Researcher: The surface this antibody Fv covers is a patch of helices and loops, rich in charged side chains, on a phage transcriptional regulator from Bacillaceae.

Target: MEYKCRLRVILAEKEIKHGDFAKQINTSAAAFSSIVNNHTLPSFETTYKISEVLEMDIKEIWVRIRNDL

Starting binder: VH: QVQLVQSGAEVKKPGASVKVSCKASGYTFTAYRINWMRQAPGQGLEWMGWIDAMYRKTTYADKFQGRVTFTLDTSISTAYMELSRLRSDDTAVYYCARLLLNLPGVTGDFYIWGQGTLVTVSS VL: DVVMTQSPLSLPVTLGQPASISCRSSQSLLTIFGLTKLHWYLQKPGQSPQLLIYLASNRVSGVPDRFSGSGSGTDFTLKISRVEAEDVGVYYCMQSFQSPYTFGQGTKLEIK

Predicted structure:
Amino acid sequence: MEYKCRLRVILAEKEIKHGDFAKQINTSAAAFSSIVNNHTLPSFETTYKISEVLEMDIKEIWVRIRNDL
Amino acid sequence: QVQLVQSGAEVKKPGASVKVSCKASGYTFTAYRINWMRQAPGQGLEWMGWIDAMYRKTTYADKFQGRVTFTLDTSISTAYMELSRLRSDDTAVYYCARLLLNLPGVTGDFYIWGQGTLVTVSS
Amino acid sequence: DVVMTQSPLSLPVTLGQPASISCRSSQSLLTIFGLTKLHWYLQKPGQSPQLLIYLASNRVSGVPDRFSGSGSGTDFTLKISRVEAEDVGVYYCMQSFQSPYTFGQGTKLEIK
Repeated sequence: MEYKCRLRVILAEKEIKHGDFAKQINTSAAAFSSIVNNHTLPSFETTYKISEVLEMDIKEIWVRIRNDL
Repeated sequence: QVQLVQSGAEVKKPGASVKVSCKASGYTFTAYRINWMRQAPGQGLEWMGWIDAMYRKTTYADKFQGRVTFTLDTSISTAYMELSRLRSDDTAVYYCARLLLNLPGVTGDFYIWGQGTLVTVSS
Repeated sequence: DVVMTQSPLSLPVTLGQPASISCRSSQSLLTIFGLTKLHWYLQKPGQSPQLLIYLASNRVSGVPDRFSGSGSGTDFTLKISRVEAEDVGVYYCMQSFQSPYTFGQGTKLEIK
């Protein structure tokens, strides 16, 4: 089961710089880049923190993709 | 240049309804919730609820549940607040605002309030 | 509902002197992941409220550095290191920890 991270689109629409956001959630620039580029899923704690900061449900940020085999 | 521009002052009789508009410009309208607050003359601020344009969700403060309705017209980037069964103690300045208060390092224009709409309820 | 209690409600200050405003919440505003959902607004005469401090201690970009916020849990303070004429107005603390969002009663700051 794959998930698509929408953070790049969300942050662009909200006009939030990635560096400022990564700092707010206490995540390194490298770790955040990996999350945004769909290379890694964040920890539960980081996921929940992102949801709180954006005031968005987790399912609105990481959308399930049914293309897995 | 983020702006929230509200409709003009209104005078209403008890029992009537009022609908206040809030037109947004300078940002992607669906990217942020619109919150509604009011302030009775000489009094403090009271939160009424919010509407989320992207997911069509609403939250109303319990005090206003059943009397207030938030709606949107995304084609003109406008939010609406309708308050029904007006009483004299509904006389207040009504504000729309972007209140997202968790975001890092953004400029003050991300936290913009409309100019306010005076609604006077009198017999 | 979370009750927000400010003190003082009236704060006359000599120009150039420090000012301090207290805000207390009826319950902790700290989320389990470390966000303190307490914010400070200034409403200048005849204007809409403007945000000064978010998440207890973060100054909004463009707000002068003479403004600072501190506190956690239930006790919060807004400080102005040197009051200027443009600082006149009513200051509100506000919590966004839970619905309904609630404001303190306001503190009217004026130059004496």

Modeller: Every structure and outcome here is computed rather than measured. H: and L: mark the binder's heavy and light chains, each numbered sequentially; target residues have no prefix.

Researcher: Does predicted binding get worse or better with L:F33M?

Modeller: Most likely neither, so the starting design stays. In CDR-L1, methionine keeps the ring's contacts with Y48 and K49 and trades E45 for E52, apparently a fair hydrophobic substitute. Elsewhere, H:L103 reaches Q24 and H:N102 loses its hydrogen bond to E55.

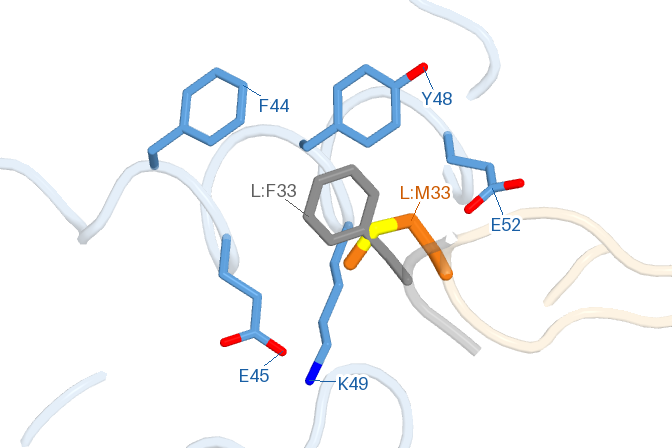
L:F33M, with the old side chain gray, the new one orange, and target residues including Y48 and K49 blue. Dashes in these pictures mark polar contacts in a single prediction; the description keeps to bonds found in a majority of the models.

Researcher: Would you expect H:A31S + H:Y55T to help engage the target?

Modeller: No, predicted engagement seems unaffected, and neither is kept. In CDR-H1, serine retains the backbone hydrogen bond to K14 but loses alanine's packing against E13 and K14. In CDR-H2, threonine only grazes E60, where tyrosine lies against M56 and E60, and H:K57 loses its E60 salt bridge. Why these losses cost so little is unclear.

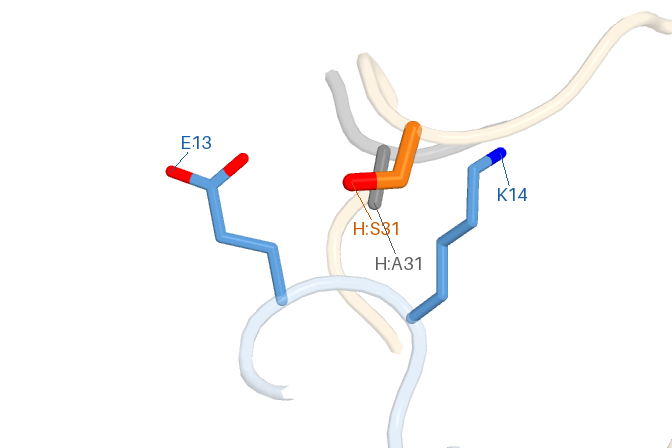
H:A31S beside E13 and K14.

Researcher: Would it bind better or worse after H:Y32D + H:L100N?

Modeller: Worse, by prediction, so both are dropped. H:Y32 rests against K14 and hydrogen-bonds to its backbone, while H:L100 in CDR-H3 brushes V53. The variant cannot be placed reliably, so losing the ring is only a possible cause.

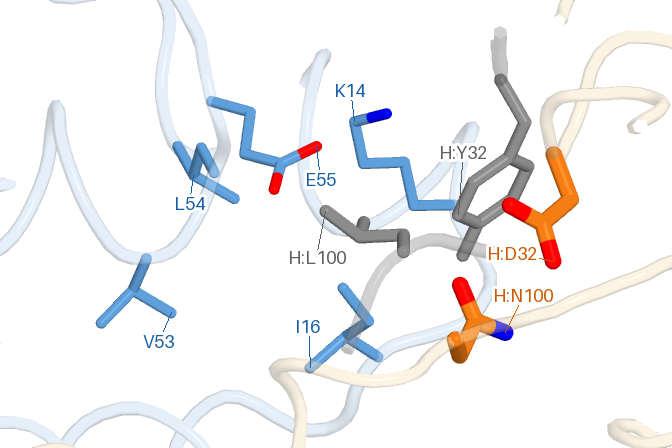
H:Y32D + H:L100N near K14, I16 and V53.

Researcher: True or false: H:R33Y + H:P104Y weakens predicted binding.

Modeller: True, it is modelled as weaker. Tyrosine removes the charge that pairs H:R33 with E55, and a bulky ring replaces the CDR-H3 proline against Q24. The new arrangement is uncertain, and either change could be responsible.

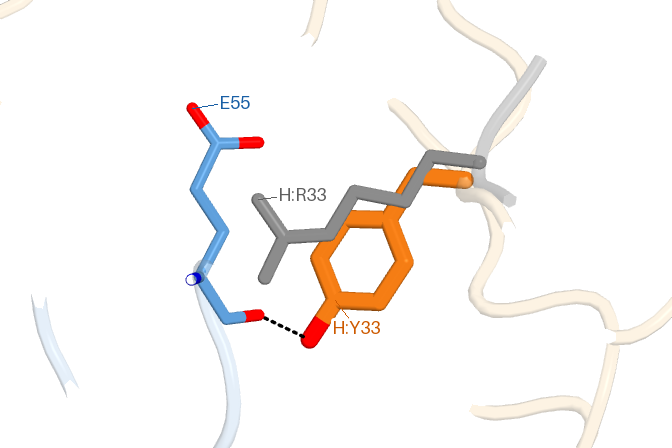
H:R33Y beside E55.

Researcher: Claim: H:G26I + L:F33L is predicted to beat the best design so far. Agree or disagree?

Modeller: Disagree; it is expected to bind worse. The CDR-H1 glycine hardly meets E15, whereas L:F33 covers E45, Y48 and K49. With no dependable model of the complex, lost backbone freedom and lost aromatic packing are both guesses.

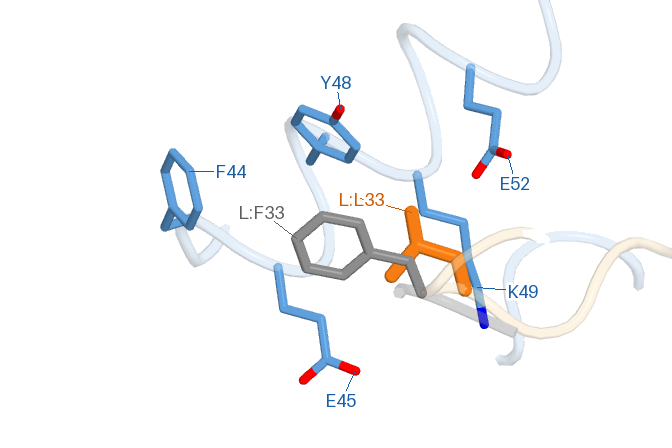
L:F33L among E45, Y48 and K49.

Researcher: Evaluate H:N102M + H:L103F against the best design so far.

Modeller: It probably matches it, so neither is kept. At H:102, methionine gives up hydrogen bonds to E55 and the E52 backbone, plus contact with V53, while its backbone bonds to Q24. Phenylalanine fits leucine's hydrophobic patch of I16, F21 and V53 and adds Q24. Gains may offset losses.

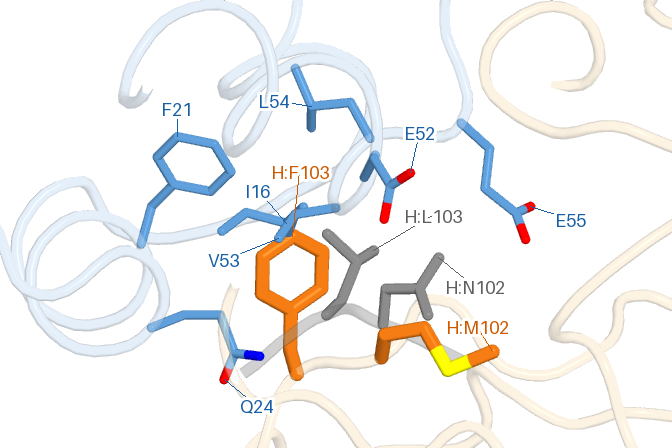
H:N102M + H:L103F near I16, F21, Q24 and V53.

Researcher: Is predicted binding worse or better with H:P104I + H:F110Y?

Modeller: Better, most likely, and both CDR-H3 changes carry forward. Isoleucine still lies against Q24 and adds a backbone hydrogen bond to it, plausibly because it has the amide hydrogen proline lacks. Tyrosine only skims K14 and E15, where phenylalanine leans on E15.

H:Y55 also gains a bond to the E60 backbone, although H:D52 nears the like-charged E60, and E55 loses its H:R33 salt bridge and H:N102 hydrogen bond. Neither change can take sole credit.

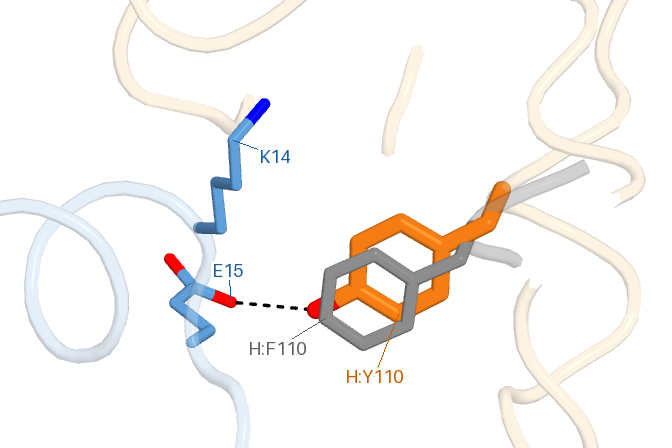
H:F110Y beside K14 and E15.

Researcher: Would you expect H:L99R + H:I104D to help?

Modeller: No, I expect it to hinder engagement. In CDR-H3, arginine turns a glancing E55 contact into a salt bridge and bonds to the V53 backbone, but aspartate lets go of Q24. The binder shifts, gaining some packing while H:N102 and H:Y55 lose hydrogen bonds and H:D109 approaches the like-charged E55. That disruption may outweigh the new bridge.

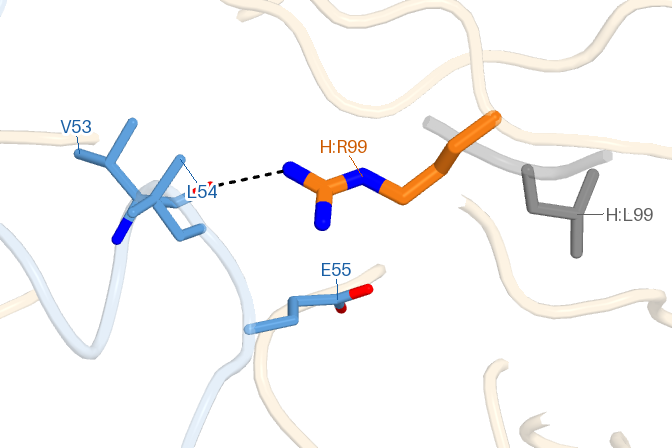
H:L99R near V53, L54 and E55.

Researcher: Would it bind better or worse after H:L99Y?

Modeller: Worse, the prediction suggests, so leucine stays. Tyrosine presses against E55 and hydrogen-bonds to it, and H:R33 and H:N102 regain their links there. These added contacts do not explain the decline.

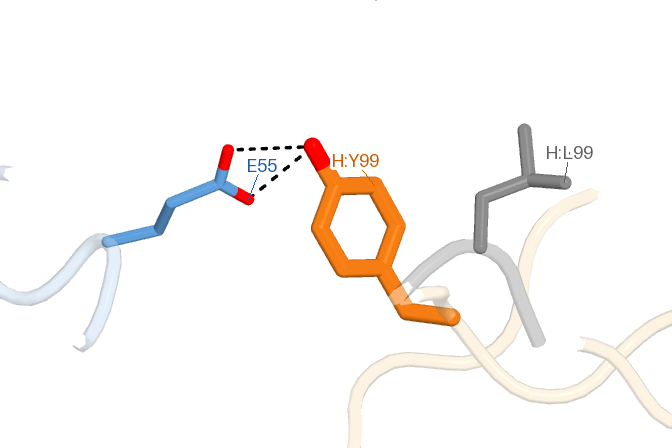
H:L99Y beside E55.

Researcher: True or false: L:T31S makes a weaker predicted binder.

Modeller: False, it is predicted to be stronger, and serine carries forward. This CDR-L1 position keeps its hydrogen bond to E52 and sheds the packing. The hydroxyl seems to be what matters, and threonine's methyl may crowd the site.

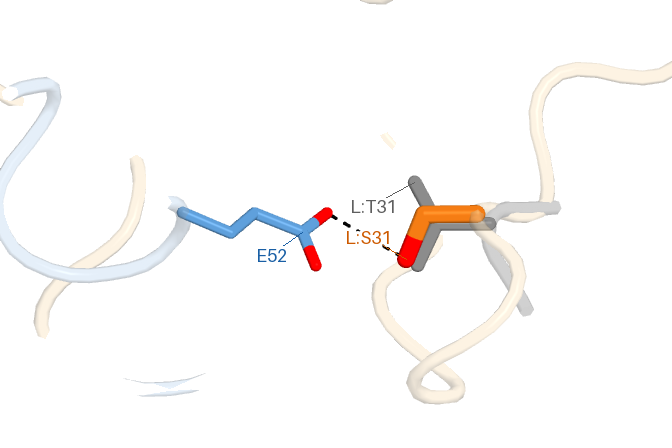
L:T31S beside E52.

Researcher: Claim: H:Y32F + H:Y55P improves on the best design so far. Agree or disagree?

Modeller: Agree, it is modelled to bind better, and both are kept. Phenylalanine stays against K14 without tyrosine's hydrogen bond. Proline still touches E60 but gives up bonds to R6 and the E60 backbone. H:D52 no longer sits close to E60, which may ease repulsion, though this round cannot separate the changes.

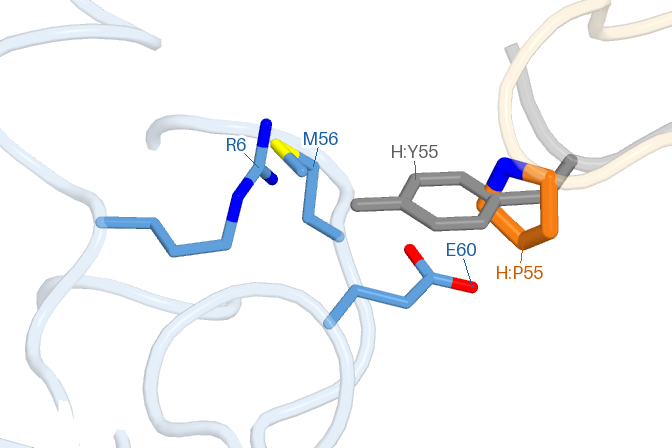
H:Y55P near R6, M56 and E60.

Researcher: Evaluate H:I104T against the best design so far.

Modeller: It probably matches it, so isoleucine stays. Threonine preserves the packing and backbone bond at Q24, and its extra side-chain hydrogen bond there brings no evident benefit.

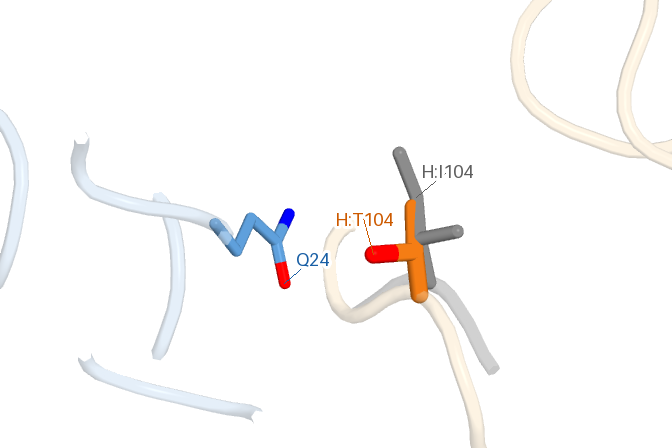
H:I104T beside Q24.

Researcher: Does modelled binding get worse or better with H:L101F + L:F33Y?

Modeller: Most likely neither, and the pair is set aside. In CDR-H3, H:101 goes from brushing E55 to bonding with it through the binder's backbone. Tyrosine covers E45, Y48, K49 and E52 just as L:F33 does, suggesting either ring fits.

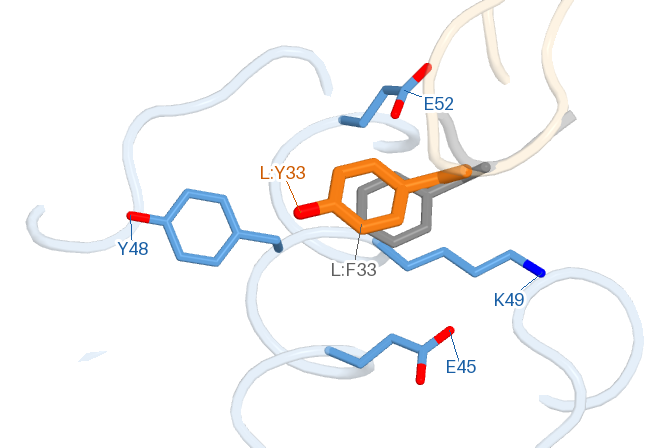
L:F33Y among E45, Y48, K49 and E52.

Researcher: Would you expect H:R33M + L:F33E to help?

Modeller: No, I expect it to hinder engagement greatly. Methionine loses arginine's salt bridge and hydrogen bond with E55. Glutamate loses the ring's E45 contact and puts negative charge beside E52. Both look poorly suited to this acidic stretch.

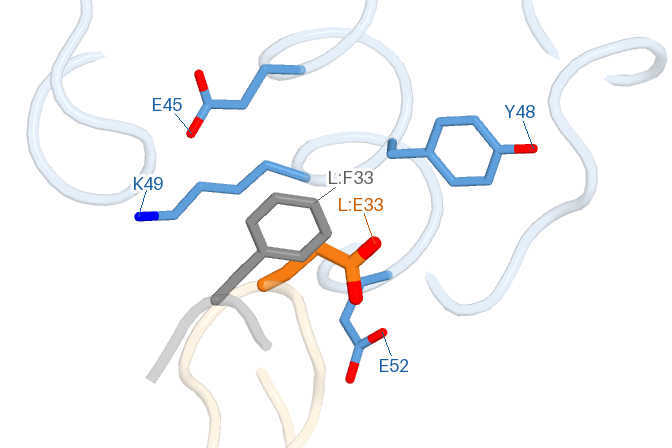
L:F33E among E45, Y48, K49 and E52.

Researcher: Would it bind better or worse after H:L101A + L:L35I?

Modeller: Far worse, by prediction. Alanine loses a faint E55 contact, isoleucine in CDR-L1 meets E52 as leucine does, and H:Y110 loses a hydrogen bond it has by now to the E15 backbone. Such modest differences hardly explain the drop; altered loop shape might.

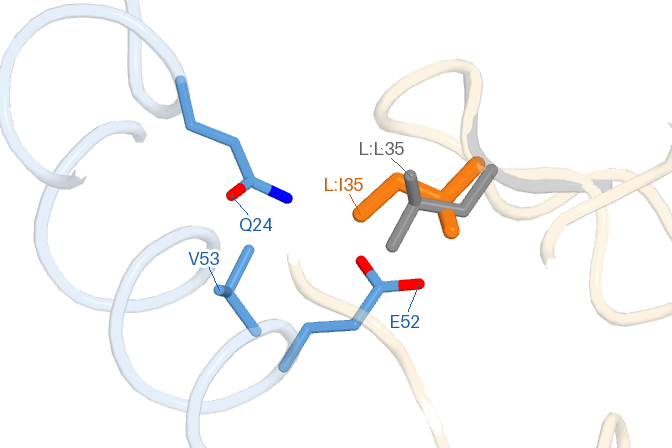
L:L35I near Q24, E52 and V53.

Researcher: True or false: H:F32L weakens predicted binding.

Modeller: True, it is computed to be far weaker. Leucine makes no lasting target contact, although H:A31 now settles against K14. A flat ring probably supports lysine's long hydrocarbon stem better than a branched side chain does.

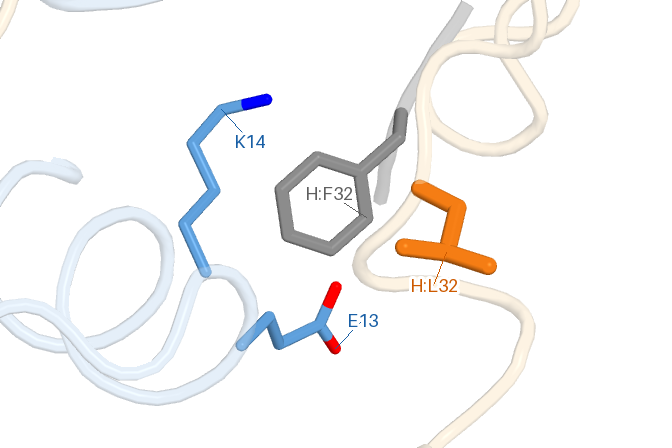
H:F32L beside E13 and K14.

Researcher: Which design comes out best overall?

Modeller: The one carrying H:Y32F + H:Y55P + H:P104I + H:F110Y + L:T31S. It is predicted to bind far better than the start, with moderate confidence in its interface.

Its sequence: VH: QVQLVQSGAEVKKPGASVKVSCKASGYTFTAFRINWMRQAPGQGLEWMGWIDAMPRKTTYADKFQGRVTFTLDTSISTAYMELSRLRSDDTAVYYCARLLLNLIGVTGDYYIWGQGTLVTVSS VL: DVVMTQSPLSLPVTLGQPASISCRSSQSLLSIFGLTKLHWYLQKPGQSPQLLIYLASNRVSGVPDRFSGSGSGTDFTLKISRVEAEDVGVYYCMQSFQSPYTFGQGTKLEIK

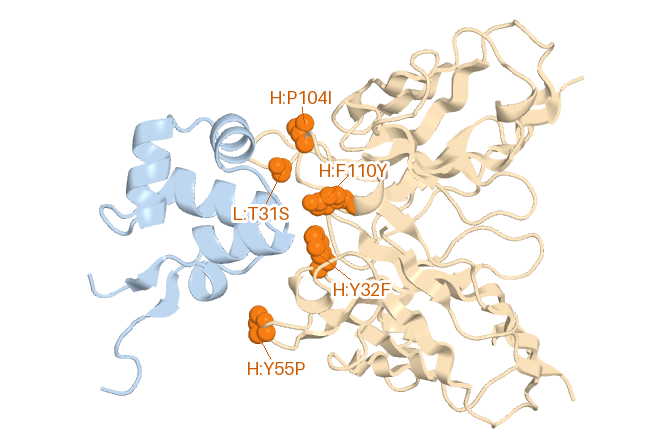
The whole final complex, target pale blue and binder pale orange, with side chains that differ from the start as orange spheres.

Researcher: What does this target want from a binder?

Modeller: The predictions favor aromatic rings at H:32 against K14 and at L:33 across Y48 and K49, a small hydroxyl at L:31 for E52, and a hydrophobic H:103 on I16, F21 and V53. In the favored design, positive charges meet the target's acids: H:R33 with E55, H:K57 with D57 and E60, and L:K37 with E52. Isoleucine or threonine at H:104 offers Q24 packing and a backbone bond, while H:P55 and H:Y110 have support only from paired changes.

The predictions argue against leucine at H:32 and tyrosine at H:99. Less directly, they caution against acids at H:32, H:104 or L:33, replacing H:R33, and combining H:L101A with L:L35I. Extra contacts alone do not ensure better predicted binding.